Target, a CASTOR ACT domain-containing protein: MELKKLNLDLTVCKVANIQAIDLTKDFYFIGKTDEEISLVCKTEDTPSETTEREDGWRGFRIQGVLDFSLIGILSKISGILADHKIGIFAVSTFNTDYILVKSENFDRAMDVLSKEGYTVL

Starting design, an 83-residue minibinder: SRKRTIVINIRKPDGELLFSIGGKGADVAAVSPRAAERFRAKAADIIQVLRNYGEDDAADELERFVARLPPEPYRLPVWLRLN

The predicted pose of the binder on its target:
């Protein structure tokens, strides 16, 4: 099972309105609900006006062959990280799961997953 | 701050919202598993992720709802911050 490092410095933030987000950027996740507009983006792309902002995230994604290779993988990865007291921010996309950790935990997270038999790219 | 964010929706293929934890009315921008046959496996996966981080109330609520669903190709967008 292969995990692909994103090689990005990421920020998790909240904005008051959707217009604060520059959709022309090349990497982001937007979580819009009836209660909030949350944004994950490259730190350099963070909107100038945020209501909350947390820098210092890094991440990886599950590199999948189709469908069957992804069954139970997020829970296995999250269990390993939880056992090592590493918190996550998980976002599921159409294709795969993205997992973010605080930057101070990133190298440790990659190391423990590698020791559990994941190939970290 | 040490906050957790749990947003879990279950929708019909046409987008109709059937179940919500955390927020409703909109999909997350990074959207959900697509395959009907994978819905139950993905739901079980998310339930276990919640339990791995001690979110047993949310896990129980999701588990009970999924148990009542007929076998259909539901969508399951999630946005989970667990620390």
């Amino acid at each position: 099972m292969e995990l692909k490092k994103l090689n990005l410095d990421l920020t998790v933030c909240k904005v008051a309105n959707i217009q604060a987000i520059d959709l022309t950027k090349d990497f982001y996740f937007i979580g819009k609900t009836d209660e909030e507009i949350s944004l994950v983006c490259k730190t350099e792309d963070t909107p100038s006006e945020t209501t909350e902002r947390e820098d210092g995230w890094r991440g990886f994604r599950i590199q999948g062959v189709l469908d069957f290779s992804l069954i139970g993988i997020l829970s296995k990865i999250s269990g390993i990280l939880a056992d090592h007291k590493i918190g996550i921010f998980a976002v599921s996309t159409f294709n795969t799961d993205y997992i973010l950790v605080k930057s101070e935990n990133f190298d440790r997270a990659m190391d423990v997953l590698s020791k559990e038999g994941y190939t970290v790219l | 701050s040490r906050k957790r964010t749990i947003v879990i929706n279950i929708r019909k293929p046409d987008g109709e919202l059937l179940f919500s934890i955390g927020g409703k009315g909109a999909d997350v921008a990074a959207v959900s598993p697509r395959a009907a046959e994978r819905f139950r496996a993905k739901a079980a996966d998310i339930i276990q992720v919640l339990r791995n981080y001690g979110e047993d109330d949310a896990a129980d609520e999701l588990e009970r709802f999924v148990a009542r669903l007929p076998p259909e190709p539901y969508r399951l967008p999630v946005w989970l911050r667990l620390n």

The binder's first helix lies along the target helix bearing Ser75, Ser78 and Ala82. Its third strand pairs with the target strand at Ile88 and Ala90, and a loop reaches target Asp34. All structures and outcomes here are computed predictions, untested by experiment.

## Mutant 1

Do G23L, A26T and N52S compromise predicted binding relative to the starting design?

Result: Yes, they do. Binder Asn52 normally hydrogen-bonds to target Ser78 and the Ser75 backbone, while binder Gly23 and Ala26 only graze the region around target Thr33. Serine may be too short to replace Asn52, but the mutant cannot be placed reliably, and no substitution is tested alone.

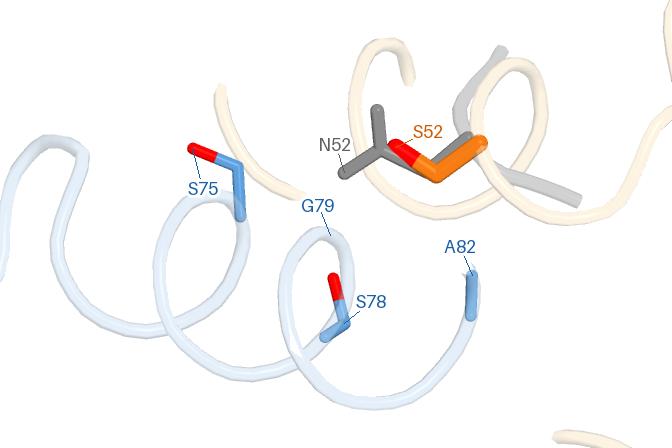
N52S beside target Ser75, Ser78 and Gly79, with the old side chain gray, the new one orange and target residues blue. In every panel, a dashed line is a polar contact in that particular model; the text follows the consensus of the predictions, so the two can differ.

## Mutant 2

How do V31M, Q48D and L82S affect the computed favourability of binding?

Result: It goes down, and the binding mode becomes uncertain. Beforehand, binder Val31 brushes target Phe94, Gln48 rests on target Ser75, and Leu82 pairs backbones with target Ile88. Serine retains those backbone groups but may support the strand less well.

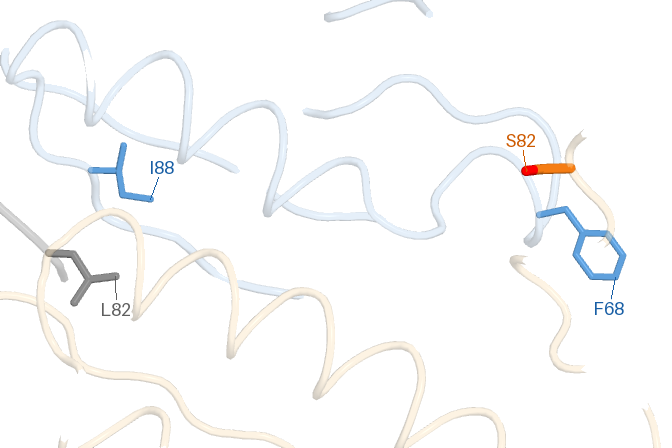
L82S overlaid on the earlier pose, near target Phe68 and Ile88.

## Mutant 3

Is the target expected to be bound less tightly after R38H, D45T and Y53V?

Result: Yes, less tightly, with no dependable docking. The substitutions remove binder Arg38, which forms a salt bridge with target Asp67; Asp45, which hydrogen-bonds to target Ser75; and Tyr53, which covers target Ala82 and Ile88. Any of these could matter.

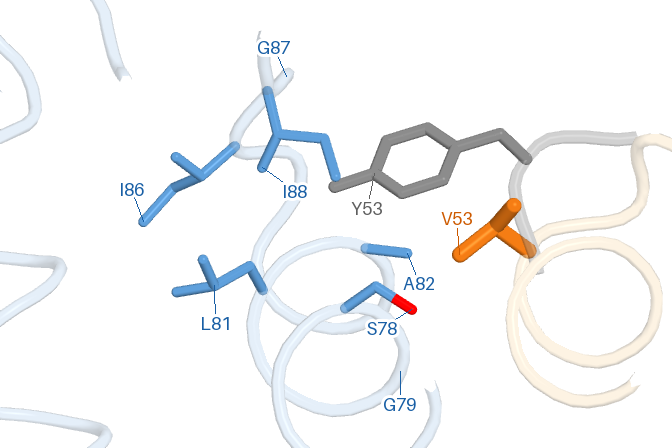
Y53V overlaid on the earlier pose, near target Ser78, Ala82 and Ile88.

## Mutant 4

Does D45L compromise modelled binding?

Result: Yes, and the starting design stays. Binder Asp45 hydrogen-bonds to the side chain and backbone of target Ser75, which leucine's side chain cannot do. The mutant's placement is unclear, but those bonds probably outweigh any repulsion between Asp45 and nearby target Asp97.

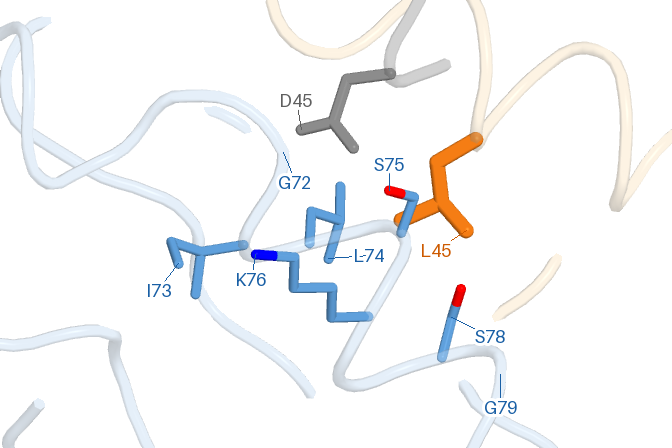
D45L overlaid on the earlier pose, near target Gly72, Leu74 and Ser75.

## Mutant 5

What do K24H and S32P do to the predicted favourability of binding?

Result: It rises sharply, and both enter the best design so far. Binder His24 keeps the backbone bonds that lysine makes to target Asp34. Binder Pro32 settles against target Phe94, which serine only skims. Proline suits an aromatic face and may stiffen the loop, though the two substitutions are not separated here.

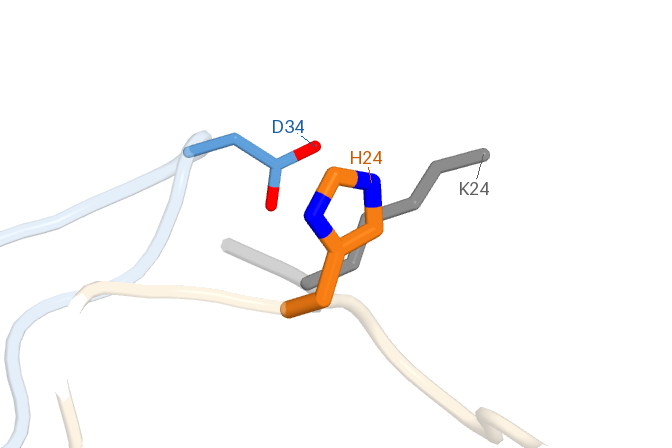
K24H beside target Asp34.

## Mutant 6

Is a looser hold on the target predicted after Q48Y, V78M and L82Y?

Result: Yes, far looser. Larger side chains replace binder Gln48 at target Ser75, Val78 near target Ser92, and Leu82 beside target Ile88. Crowding is plausible, but the modelled complex is too uncertain to show it.

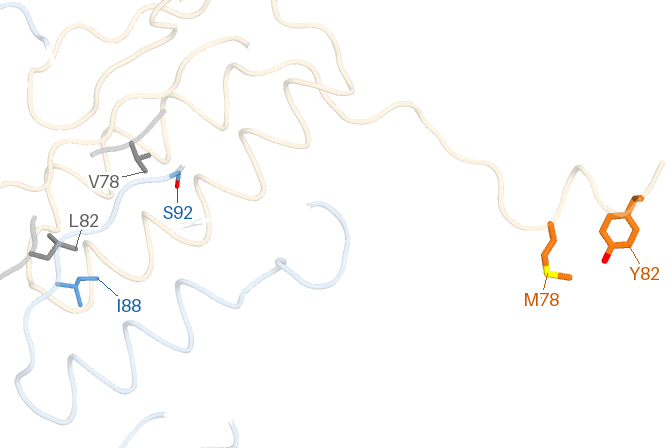
L82Y and V78M overlaid on the earlier pose, near target Ile88 and Ser92.

## Mutant 7

Does P32I compromise predicted binding relative to the best design so far?

Result: Yes, severely. Replacing only binder Pro32, the partner of target Phe94, leaves no trustworthy bound arrangement. Isoleucine is also nonpolar, so proline's ring shape or backbone restraint seems to matter more than hydrophobicity.

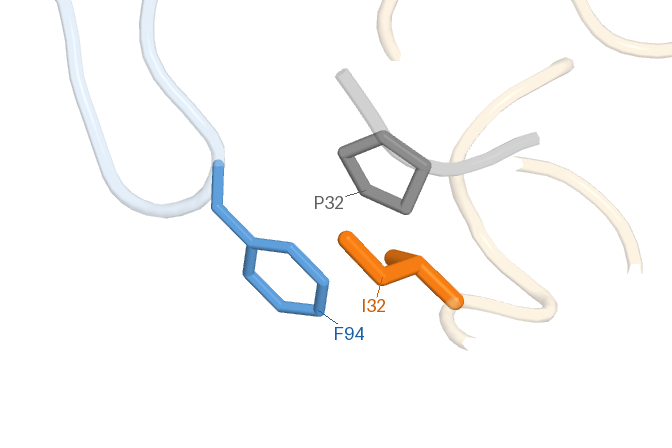
P32I overlaid on the earlier pose, beside target Phe94.

## Mutant 8

How does the computed favourability of binding respond to T5K, H24K and L80V?

Result: It goes up, and all three are kept. Where binder Thr5 hardly reaches target Glu36, Lys5 forms salt bridges with it and Glu35, complementing this acidic patch. Binder Lys24 retains the bonds to target Asp34, so histidine appears dispensable. Binder Val80 adds packing to its backbone bond with target Ala90, and binder Val78 now pairs with target Ser92. The credit cannot be divided.

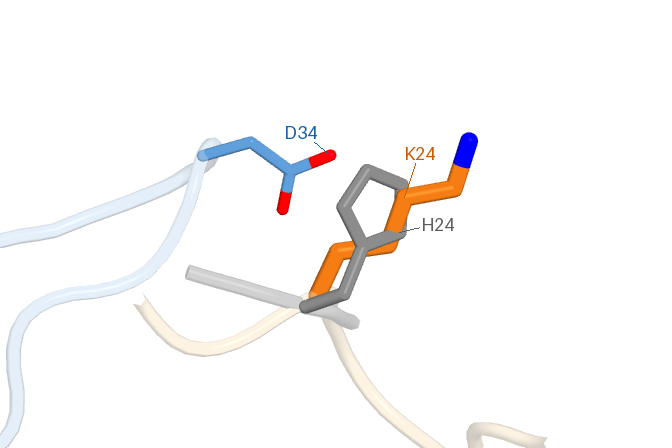
H24K beside target Asp34.

## Mutant 9

Is the target expected to be held less tightly after Y53R and L82F?

Result: Yes, much less tightly, and the docking is unresolved. Binder Tyr53 normally lies across target Ser78, Ala82, Gly87 and Ile88, hydrogen-bonding to the Ala82 and Ile86 backbones. Flexible, charged arginine probably fits there poorly, although replacing binder Leu82 against target Ile88 may also hurt.

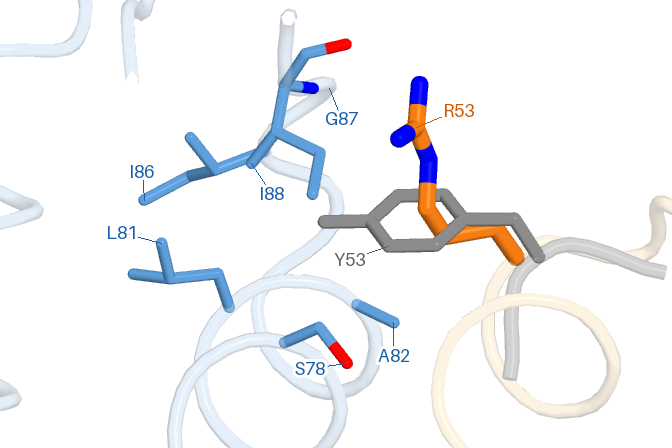
Y53R overlaid on the earlier pose, near target Ala82, Ile86 and Ile88.

## Mutant 10

Do P32V, Y53E and L82R compromise modelled binding?

Result: Yes, greatly. The binder gives up its proline at target Phe94 and puts charges where Tyr53 and Leu82 meet nonpolar target Ile88. Both look costly, but no reliable structure shows the new contacts.

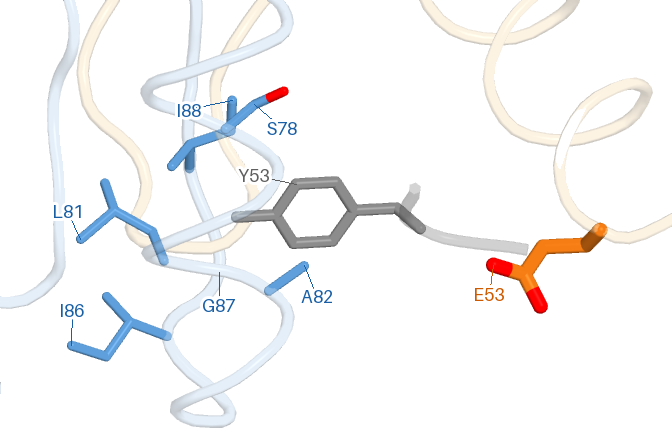
Y53E overlaid on the earlier pose, near target Ala82, Ile86 and Ile88.

## Mutant 11

How is the predicted favourability of binding affected by R38Q and P77S?

Result: It goes up, and both carry forward. Binder Arg38, by now resting on target Phe68, gives way to a glutamine against target Leu70. Binder Pro77 grazes target Ser92, whereas Ser77 has no consistent partner, and neighbouring Val78 gains packing on that target serine. Removing proline may relax the strand, but the contacts do not settle the cause.

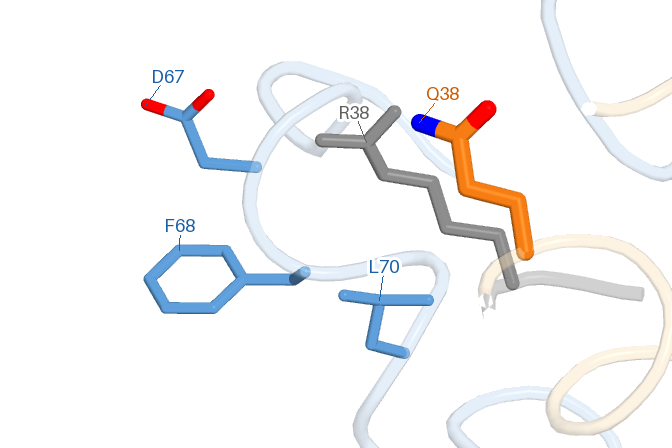
R38Q near target Asp67, Phe68 and Leu70.

## Mutant 12

Is the target predicted to be bound less tightly after G23N, W79F and R81N?

Result: Yes, less tightly. Binder Asn23 gains a hydrogen bond to target Thr33, but nearby binder Ala26 loses its backbone pairing with target Lys32. Binder Phe79 lacks tryptophan's contacts with target Phe29, Ile30 and Val40. Binder Asn81 forfeits arginine's salt bridge to target Glu54 and its contact with Trp57. Together, the losses apparently outweigh the gains.

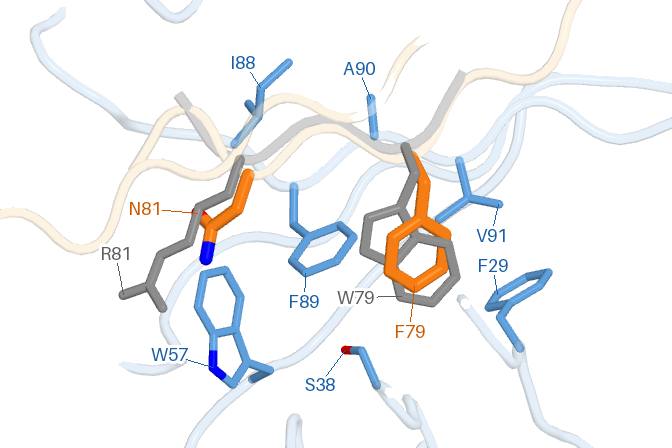
W79F and R81N near target Phe29, Trp57, Phe89 and Val91.

## Mutant 13

Do G23M and A41S compromise computed binding?

Result: Yes, heavily. Binder Met23 leans on target Thr33 and Glu35, but adjacent binder Lys24 loses its backbone pairing with target Asp34. Salt bridges to target Glu35 and Glu52 also vanish, and binder Ser41 lacks alanine's contact with target Leu70. Glycine may permit a loop shape that larger residues disturb, though it is never replaced alone.

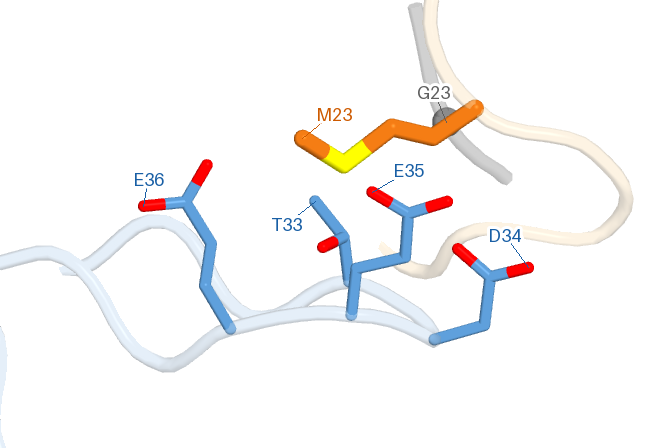
G23M near target Thr33, Asp34 and Glu35.

## Mutant 14

What does W79Q do to the modelled favourability of binding?

Result: It goes up, and the substitution is kept. Binder Trp79 spreads over a largely nonpolar patch including target Phe29, Val40, Phe89 and Val91. Glutamine keeps only the Val91 packing but hydrogen-bonds to the backbone of target Ile30. Satisfying that backbone group may be worth more than broad coverage, even with binder Lys5 losing its salt bridge to target Glu35.

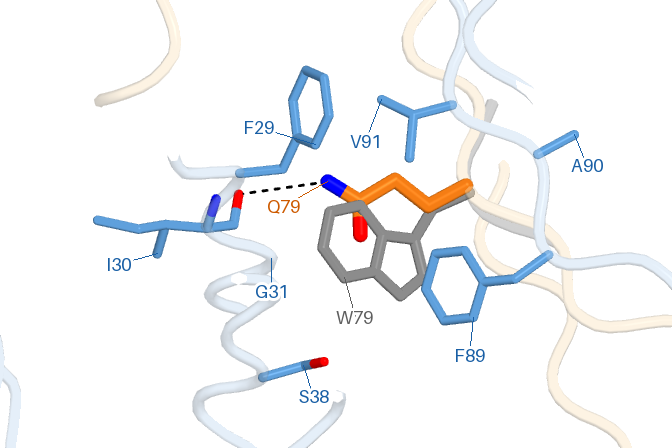
W79Q near target Phe29, Ile30 and Val91.

## Mutant 15

Is a weaker grip on the target expected after Q48I, Y53W and R81Y?

Result: Yes, far weaker, with no convincing placement. Binder Gln48 at target Ser75 turns nonpolar, binder position 53 loses the hydroxyl suited to the target backbone, and binder position 81 loses the charge that pairs with target Glu54. Their separate costs are unknown.

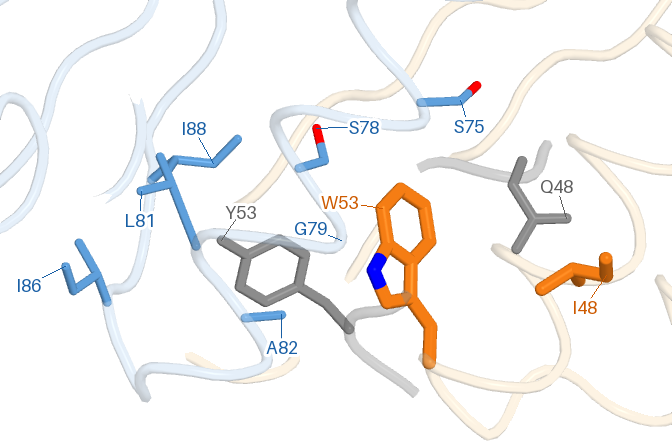
Y53W and Q48I near target Ser75, Ala82 and Ile88.

## Mutant 16

Do N52Y, Y53W and L82F compromise predicted binding?

Result: Yes, by a wide margin. Binder Tyr52 touches the target helix without asparagine's hydrogen bonds. Binder Trp53 bonds to target Ser78 instead of the Ala82 and Ile86 backbones, while binder Phe82 preserves leucine's contacts with target Ile88. Links to target Glu52 and Ile30 also disappear. Aromatic bulk seems a poor exchange for well-placed polar groups.

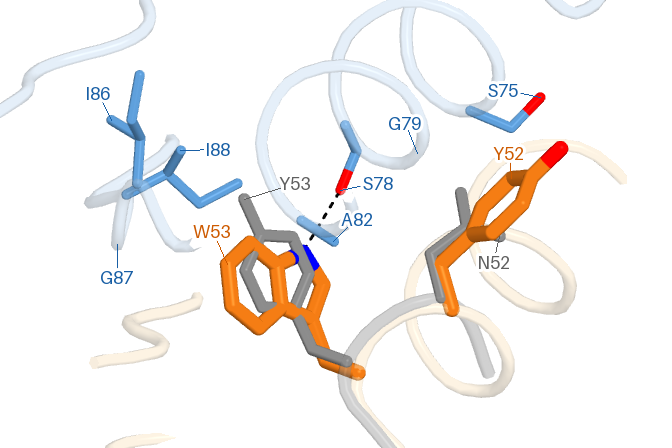
Y53W and N52Y near target Ser75, Ser78, Ala82 and Ile86.

## Mutant 17

How do Q79W and V80L affect the computed favourability of binding?

Result: It goes down. Binder Trp79 recovers its broad packing but gives up the bond to target Ile30. Binder Leu80 still pairs with target Ala90, yet binder Val78 no longer pairs with target Ser92. A regained salt bridge to target Glu35 apparently does not compensate, consistent with the result for W79Q alone.

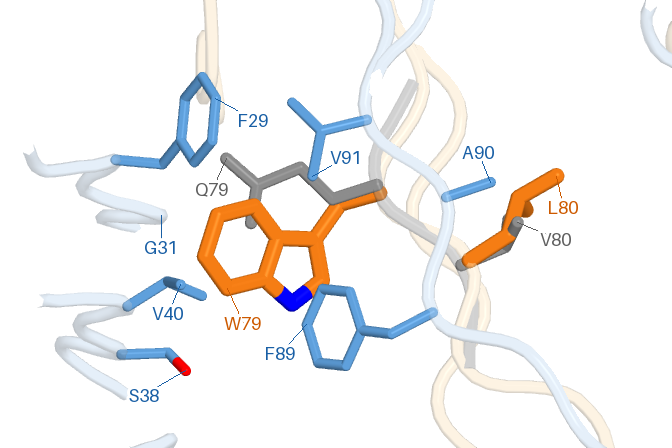
Q79W and V80L near target Phe29, Phe89, Ala90 and Val91.

## What the predictions favour

The best design overall is mutant 14, predicted to bind far better than the start. It carries T5K, S32P, R38Q, P77S, W79Q and L80V.

Final sequence: SRKRKIVINIRKPDGELLFSIGGKGADVAAVPPRAAEQFRAKAADIIQVLRNYGEDDAADELERFVARLPPEPYRLSVQVRLN

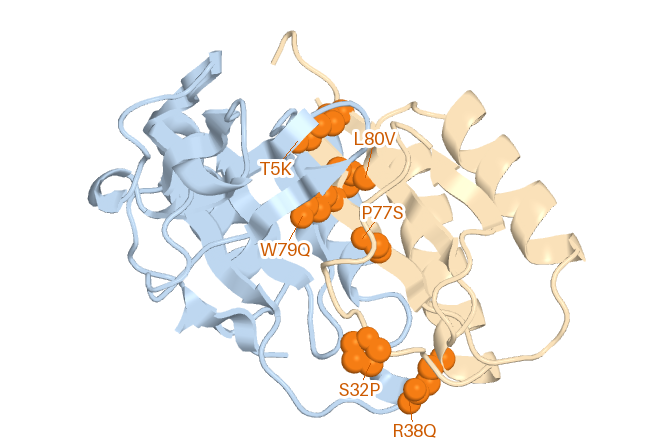
The final complex, with the target pale blue, the binder pale orange and side chains that differ from the start as orange spheres.

The predictions favour a binder strand whose Val78, Val80 and Leu82 pair with the backbone of target Ser92, Ala90 and Ile88. Single substitutions give the clearest side-chain preferences: proline at binder position 32 against target Phe94, aspartate at 45 for target Ser75, and glutamine at 79 for the target Ile30 backbone.

Combined substitutions suggest, less firmly, keeping binder Asn52 and Tyr53 to hydrogen-bond along the target helix, and positive charges at binder positions 5 and 81 opposite target Glu36 and Glu54. The predictions disfavour mutants that enlarge binder Gly23, replace binder Tyr53 or Leu82, or trade hydrogen bonds for nonpolar bulk.